Scientist: The surface this binder covers on methylated-DNA--protein-cysteine methyltransferase is a short strand, the loops around it and a helical patch on either side.

The target sequence is MALHRTYYRTAIGLIEIRGTERGIEGVSFVEADEGPQETDLEEKDLEEKRPKGDGAGGEGQRDGEKALPACLQACVQQLDEYFQGARQSFSLALALQGTAFQRRVWEALAAIPFGETRSYREIAEAIGNPKAVRAVGGANHNNPVGIIVPCHRVIGSDGSLTGYGGGLWRKEWLLNHEKAGR

The starting 65-residue minibinder is PDLIEQVFVAQPGEPATPAAAARRIERMARENPPFRRDLRRKLRRHRPVRAERLGGILRVFLEPR

Folding the sequences together gives this model.
Amino acid sequence: MALHRTYYRTAIGLIEIRGTERGIEGVSFVEADEGPQETDLEEKDLEEKRPKGDGAGGEGQRDGEKALPACLQACVQQLDEYFQGARQSFSLALALQGTAFQRRVWEALAAIPFGETRSYREIAEAIGNPKAVRAVGGANHNNPVGIIVPCHRVIGSDGSLTGYGGGLWRKEWLLNHEKAGR
Amino acid sequence: PDLIEQVFVAQPGEPATPAAAARRIERMARENPPFRRDLRRKLRRHRPVRAERLGGILRVFLEPR
């Protein structure tokens, strides 16, 4: 099973989506220094530079859209709907890779409804390990499937925003986005 | 043959039964055009025989028809 990648541009950055035919394995923001061609892409025809009349011989193949597993295509469409405010929950196949503890945390995160938050302690209690608050924070930070598994919905008991791998400004944006869509 | 495991984001209040899993897969096919052909083929060639809910995750086990 080959790992596939595709990209989706949002108001808060470029998202890389990774997965196989079994399901989505990763959704993460690519920082500007890691995003290969965000600005360069805008300088040209965005998608369309099909070889018309410019002697473009080597069309070996189409872009990769025809090769993408259906789960990645669905993920792009659903993220687009989420960012447009038209979707509050995801209907996607996942392939979560991690330790048993990490998966239990991510499963609990996935139960947090759109527009709601939970504390790290509440998650630790939900997984039956109330003493594991710091470990829950680590697993939350290492969530491989951002947004869809909503690690941004976990906050400190005092309301503080910590532990988001895409940066706290993105976490704040996502929470405000969801608050507006309630 | 071994059962095929498929994992989905669970919906609120969704039962974890084989019948509900089949309805969930058909609903996903109906609502998600990129998924449609693959999910309908999956239901044509397999049937759900077990489902488990783990927090916000639904695990579905399918067997070949």
């Amino acid at each position: 099973m080959a790992l596939h990648r595709t990209y989706y541009r949002t108001a808060i950055g470029l998202i890389e989506i990774r997965g196989t035919e079994r399901g989505i394995e990763g959704v993460s923001f690519v920082e500007a220094d890691e995003g290969p061609q965000e600005t360069d892409l805008e300088e040209k025809d965005l998608e369309e530079k099909r070889p018309k009349g410019d002697g473009a011989g080597g069309e070996g193949q189409r872009d990769g859209e025809k090769a993408l597993p259906a789960c990645l295509q669905a993920c792009v469409q659903q993220l687009d709907e989420y960012f447009q405010g038209a979707r509050q929950s995801f209907s996607l196949a996942l392939a979560l890779q991690g330790t048993a503890f990490q998966r239990r945390v991510w499963e609990a995160l996935a139960a947090i409804p759109f527009g709601e938050t939970r504390s790290y302690r509440e998650i630790a209690e939900a997984i039956g390990n109330p003493k594991a608050v710091r470990a829950v924070g680590g697993a939350n930070h290492n969530n491989p499937v951002g947004i869809i598994v909503p690690c941004h919905r976990v906050i400190g008991s005092d309301g503080s925003l910590t532990g988001y791998g895409g940066g706290l400004w993105r976490k704040e944006w996502l929470l405000n986005h969801e608050k507006a869509g309630r | 043959p071994d059962l095929i495991e498929q994992v989905f984001v669970a919906q609120p209040g969704e039962p974890a039964t084989p019948a509900a899993a089949a309805r969930r897969i058909e609903r996903m096919a109906r609502e998600n055009p990129p998924f449609r052909r693959d999910l309908r083929r999956k239901l044509r060639r397999h049937r759900p025989v077990r489902a488990e809910r783990l927090g916000g995750i639904l695990r579905v086990f399918l067997e070949p028809r």

How do they meet?

Colleague: The binder's first strand pairs with the target's, Val7 with target Leu94 and Val9 with target Leu92. Its second helix rests near target Ala70 and Ala74, while binder Leu54, Gly56 and Ile57 gather around target Glu107. These structures and every effect on binding are computed, not measured.

Scientist: Take binder Gly56 to Glu. Is that variant's binding stronger or weaker?

Colleague: Weaker, by prediction. Gly56 sits in a loop, its backbone hydrogen-bonded to that of target Glu107, and with glutamate the binder has no reliable placement. The loop may need glycine's flexibility, or the two acids may repel. The start remains the working design.

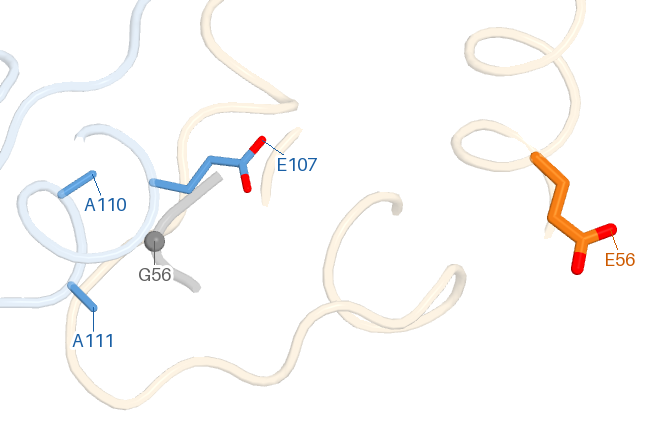
Gly56 to Glu, overlaid on the earlier pose near target Glu107, Ala110 and Ala111, with the old residue gray, the new orange and the target's blue. The close-ups each come from a single predicted structure, whose polar contacts are dashed; some don't hold up in repeat predictions, and the text doesn't count them.

Scientist: After Phe8 to Tyr, does binding go down?

Colleague: No, it is predicted to rise greatly. Both rings lie against target Ala93 from the binder's first strand. Tyrosine adds a hydroxyl but has the same partner, so the contacts don't explain the gain. Tyr8 joins the working design.

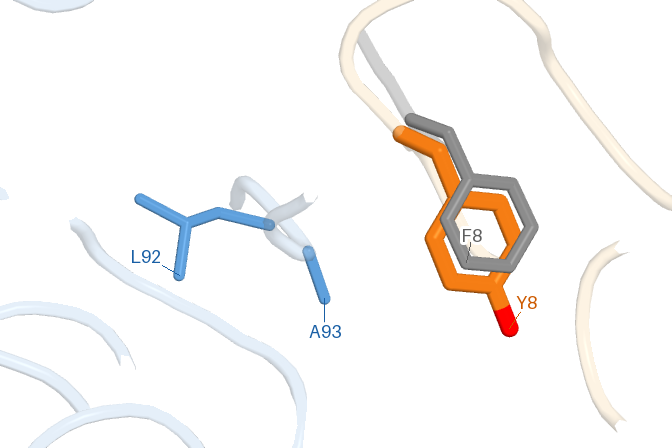
Phe8 to Tyr beside target Leu92 and Ala93.

Scientist: Would you expect Pro34 to Ala to help the binder engage?

Colleague: No, it is expected to hinder engagement severely. Pro34, in the second helix, only grazes target Ala70 and Gln73, yet the alanine variant has no dependable pose. Proline's rigidity may matter with these particular neighbours. The edit is dropped.

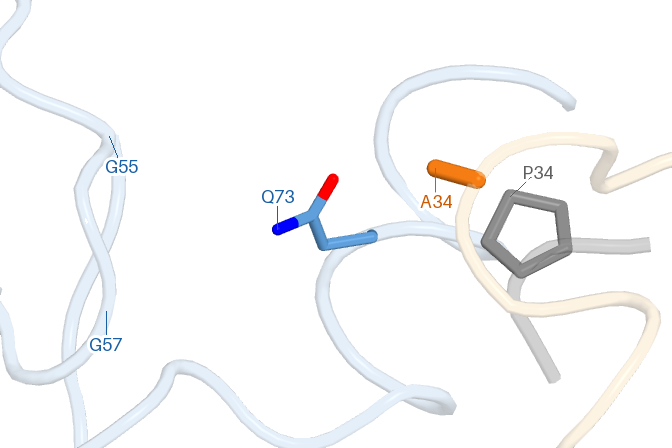
Pro34 to Ala with target Gly55, Gly57 and Gln73.

Scientist: Does Met28 to His make it bind better?

Colleague: No, predicted binding is far worse. Met28 reaches from the first helix onto target Leu92, and with histidine the binder's position is uncertain. A flexible, greasy chain probably suits that leucine better than a polar ring does. Met28 stays.

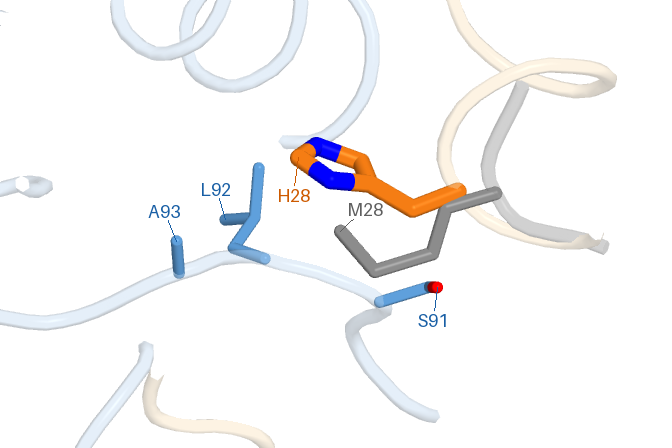
Met28 to His, overlaid on the earlier pose near target Ser91, Leu92 and Ala93.

Scientist: Is complex formation favoured or disfavoured by Glu5 to Asp?

Colleague: Strongly disfavoured in the prediction. Glu5, on the first strand, brushes target Arg22, while aspartate holds no lasting contact. It keeps the charge but is one carbon shorter, so reach toward the arginine may matter. Glu5 is retained.

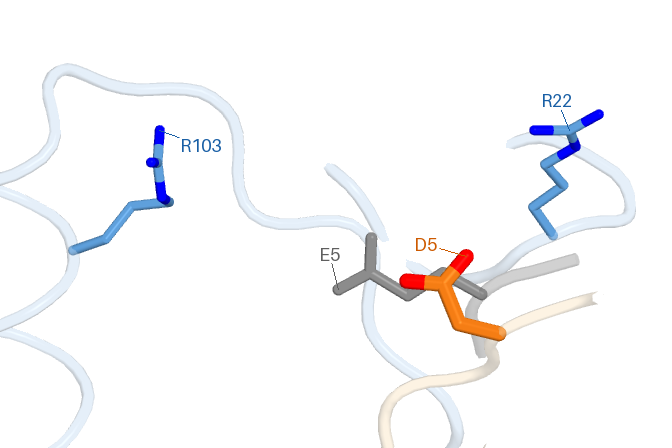
Glu5 to Asp with target Arg22 and Arg103.

Scientist: What about Gln11 to Lys together with Ile57 to Tyr: stronger or weaker?

Colleague: Much weaker, as modelled. Gln11, in a loop, hydrogen-bonds to the backbone of target Phe90, and Ile57, on the third strand, rests against target Glu107 and Ala110. The variant has no clear placement. A lost bond or a crowding ring could be responsible, and neither edit is kept.

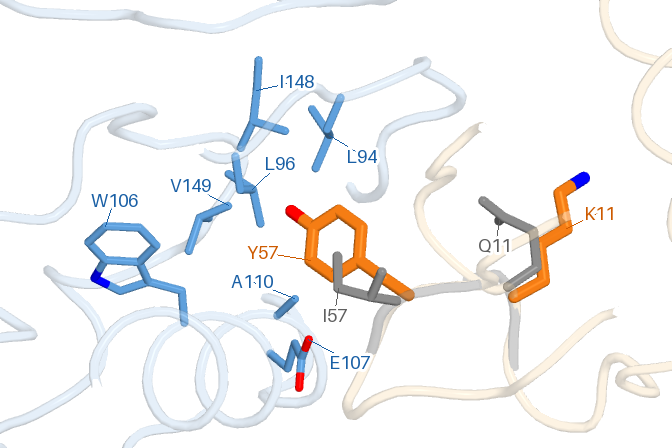
Gln11 to Lys and Ile57 to Tyr, overlaid on the earlier pose with target Leu96, Glu107 and Ala110.

Scientist: With Tyr8 to Leu, Pro34 to Ala and Phe35 to Val combined, does binding fall?

Colleague: No, predicted binding rises, and all three enter the working design. Leu8 keeps the contact with target Ala93. In the second helix, Ala34 settles against target Gln73, which proline only grazes, and Val35 touches target Ala70, where phenylalanine also reaches Cys71. Since Ala34 alone fares badly, its effect evidently depends on its company. Perhaps a smaller neighbour lets the helix reseat, but no single edit can take the credit.

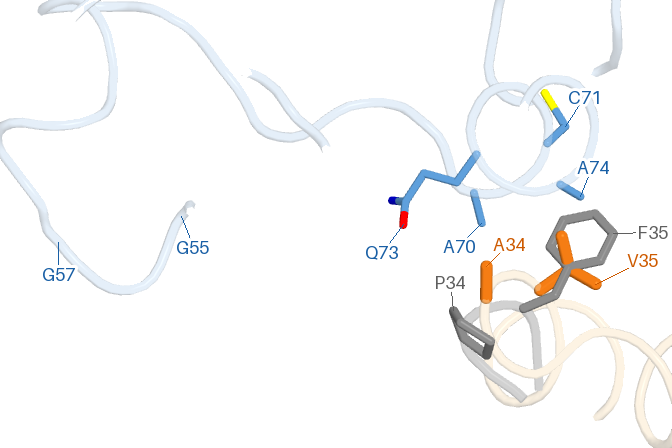
Pro34 to Ala and Phe35 to Val near target Ala70, Cys71, Gln73 and Ala74.

Scientist: Would Ala34 to Met help from there?

Colleague: No, it is expected to hinder binding. Methionine extends beyond target Gln73 to Ala74 and Gln77, so it touches more and still fares worse. Confining a long, flexible chain may cost more than those contacts return. Ala34 stays.

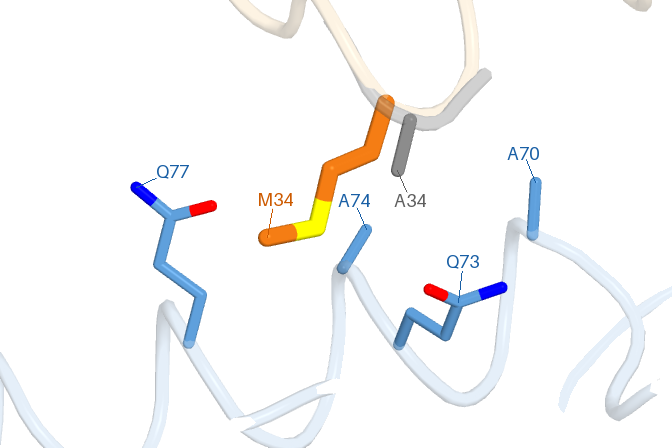
Ala34 to Met beside target Gln73, Ala74 and Gln77.

Scientist: Does Asn32 to Met improve binding?

Colleague: No, computed binding is much worse. From the loop between the binder's helices, Asn32 hydrogen-bonds to target Gln78. Methionine merely skims target Ala74, Gln78 and Ser91, and losing the amide's bond is the likely cost. The working design keeps Asn32.

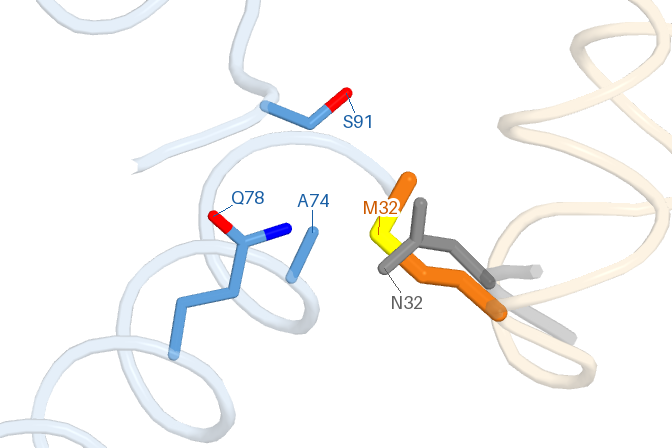
Asn32 to Met with target Ala74, Gln78 and Ser91.

Scientist: Is the complex favoured or disfavoured by Met28 to Tyr plus Asn32 to Asp?

Colleague: Heavily disfavoured, by prediction. Met28's contact with target Leu92 and Asn32's bond to target Gln78 give way to an uncertain pose. Tyrosine may fit less readily than methionine, and aspartate adds charge while removing a hydrogen-bond donor. Their effects can't be separated, and both are dropped.

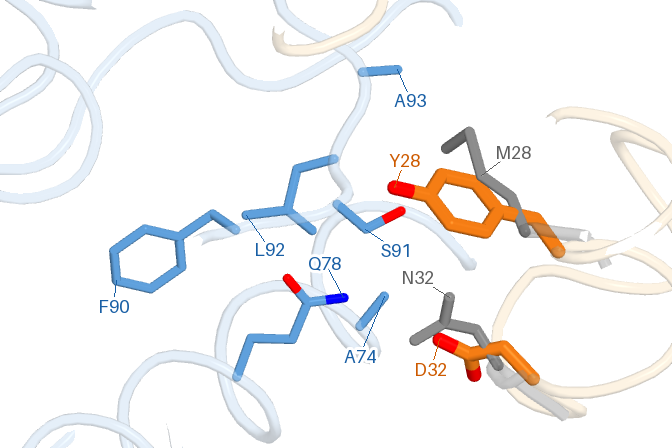
Met28 to Tyr and Asn32 to Asp, overlaid on the earlier pose near target Gln78 and Leu92.

Scientist: Is binding stronger or weaker with Arg27 to Asp and Leu54 to Arg?

Colleague: Stronger, as predicted, so both are carried forward. Position 27, in the first helix, has no persistent target contact with either residue. On the second strand, Arg54 lies against target Glu107, as leucine does. A positive side chain beside that acid plausibly helps, though Asp27 could contribute indirectly, and neither is tested alone.

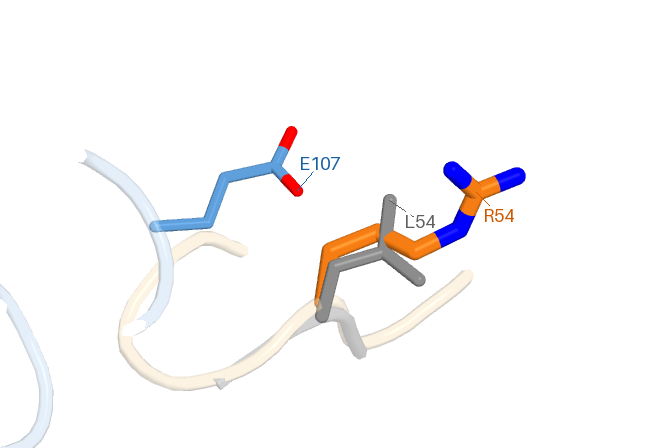
Leu54 to Arg beside target Glu107.

Scientist: Does binding drop after Leu8 to His and Met28 to Arg?

Colleague: Yes, it is predicted to drop steeply. Leu8 and Met28 cover target Ala93 and Leu92 respectively, and the variant cannot be placed with confidence. Polar or charged groups probably make poor partners for that nonpolar stretch, though either edit could dominate. Neither is kept.

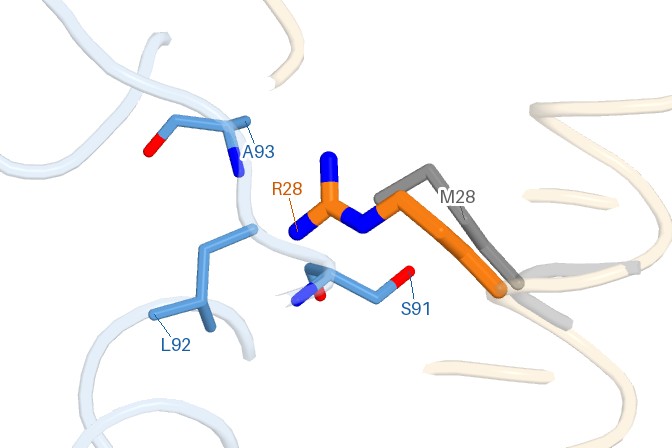
Met28 to Arg, overlaid on the earlier pose near target Ser91, Leu92 and Ala93.

Scientist: Would you expect Glu5 to Tyr to aid engagement?

Colleague: No, modelled engagement is far poorer. Glutamate lightly touches target Arg22, whereas tyrosine leaves the whole pose in doubt. Taken with the aspartate variant, this suggests that both charge and length count, although so faint a contact is thin evidence. Glu5 stays.

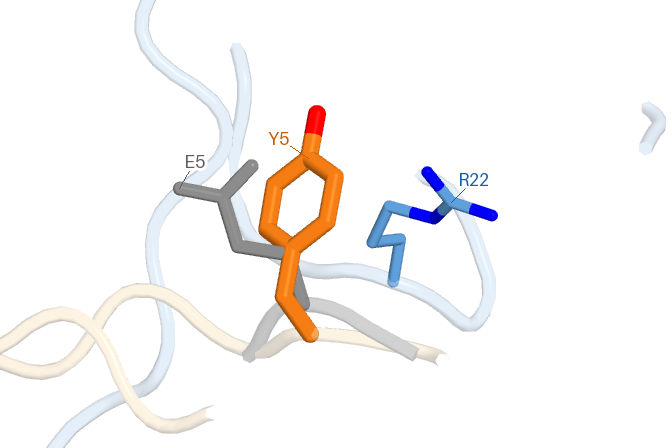
Glu5 to Tyr with target Arg22.

Scientist: Does Leu8 to Met make it bind better?

Colleague: No, it is predicted to bind worse. Leucine sits against target Ala93, while methionine only brushes target Leu92, Ala93 and Leu94. Elsewhere, binder Arg24 and Glu31 gain hydrogen bonds to target Ser91, and binder Asn32 meets target Ala74, but binder Gln6 loses its bond to the backbone of target Arg22. The gains apparently don't make up for a looser first strand, and Leu8 remains.

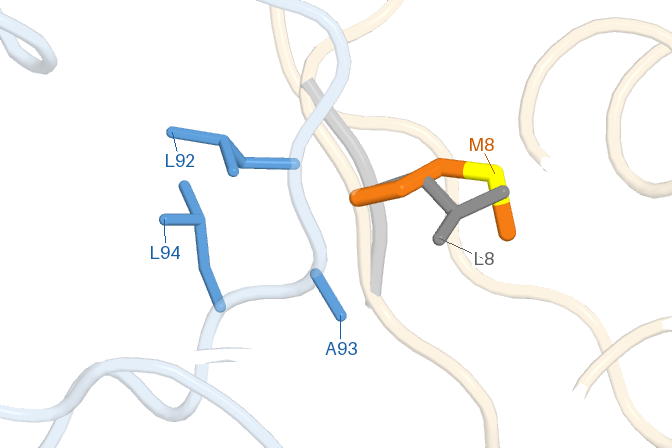
Leu8 to Met beside target Leu92, Ala93 and Leu94.

Scientist: Do Val7 to Tyr and Leu8 to Ile favour or disfavour the complex?

Colleague: They disfavour it in the prediction. Tyr7 keeps valine's backbone bond and packing with target Leu94 and also reaches target Leu96, but Ile8 only skims target Leu92 and Ala93. Binder Arg24 gains a hydrogen bond to target Ser91, while binder Gln11 loses its bond to target Phe90. The strand may sit less well, through either edit. The working design is unchanged.

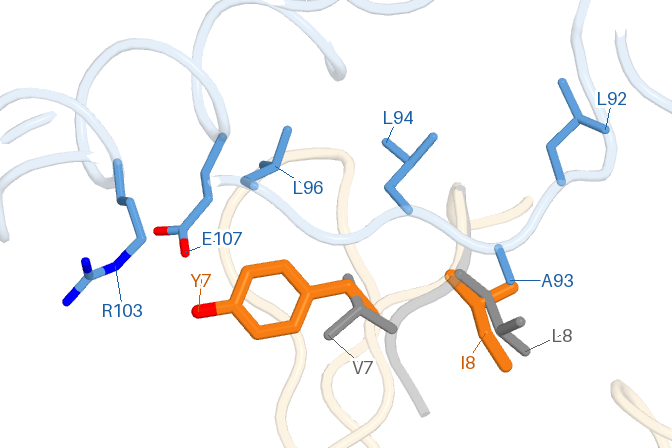
Val7 to Tyr and Leu8 to Ile along target Leu92, Ala93, Leu94 and Leu96.

Scientist: Take Ile4 to Ala, Leu8 to Ala and Ala34 to Tyr. Stronger or weaker?

Colleague: Far weaker, as computed, with no trustworthy pose. Ile4, on the first strand, has no stable target contact to lose. Alanine at position 8 offers target Ala93 less surface than leucine, and tyrosine may crowd the spot where Ala34 meets target Gln73. The cause isn't isolated, and all three are dropped.

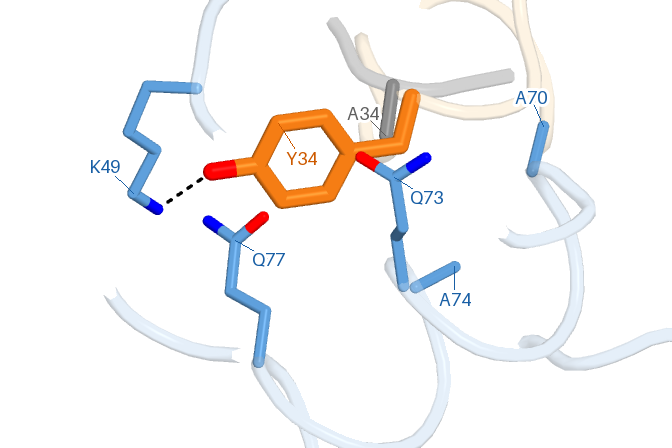
Ala34 to Tyr with target Ala70, Gln73, Ala74 and Gln77.

Scientist: Which design comes out best overall?

Colleague: The one that differs from the start by Phe8 to Leu, Arg27 to Asp, Pro34 to Ala, Phe35 to Val and Leu54 to Arg. Its predicted binding is far better than the start's, and its interface is modelled with confidence.

Its sequence is PDLIEQVLVAQPGEPATPAAAARRIEDMARENPAVRRDLRRKLRRHRPVRAERRGGILRVFLEPR

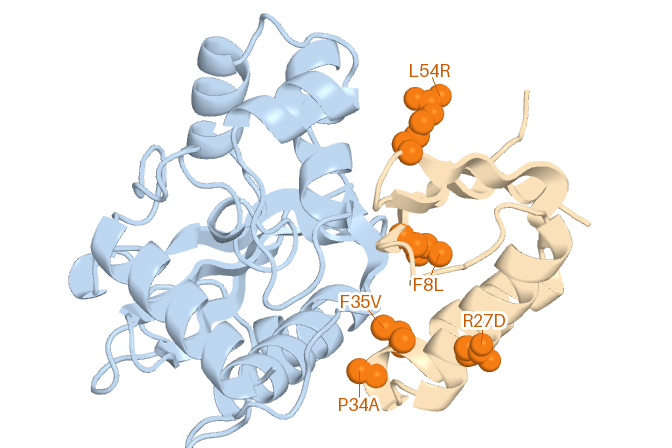
The whole final complex, with the target pale blue, the binder pale orange and the side chains that differ from the start as orange spheres.

Scientist: So what does this target want from a binder?

Colleague: The predictions favour a paired strand at the centre, with binder Val7 and Val9 bonded through the backbone to target Leu94 and Leu92. Binder Gln6 and Gln11 flank them, bonding to the backbones of target Arg22 and Phe90. Over target Ala93, position 8 does well with leucine or, in an earlier setting, tyrosine. Flexible, nonpolar Met28 suits target Leu92, the amide of Asn32 suits target Gln78, and glutamate is preferred at position 5, near target Arg22.

On one side, small Ala34 and Val35 fit against target Gln73 and Ala70, favoured as a set with Leu8. On the other, binder Gly56 and Ile57 hold the patch around target Glu107, joined by Arg54, which is favoured together with Asp27.

The predictions argue against rings or charge at binder position 28, replacing the amide at 32, bulk at 34 and glutamate at 56. They also warn against adding contacts at the expense of the first strand's hydrogen bonds.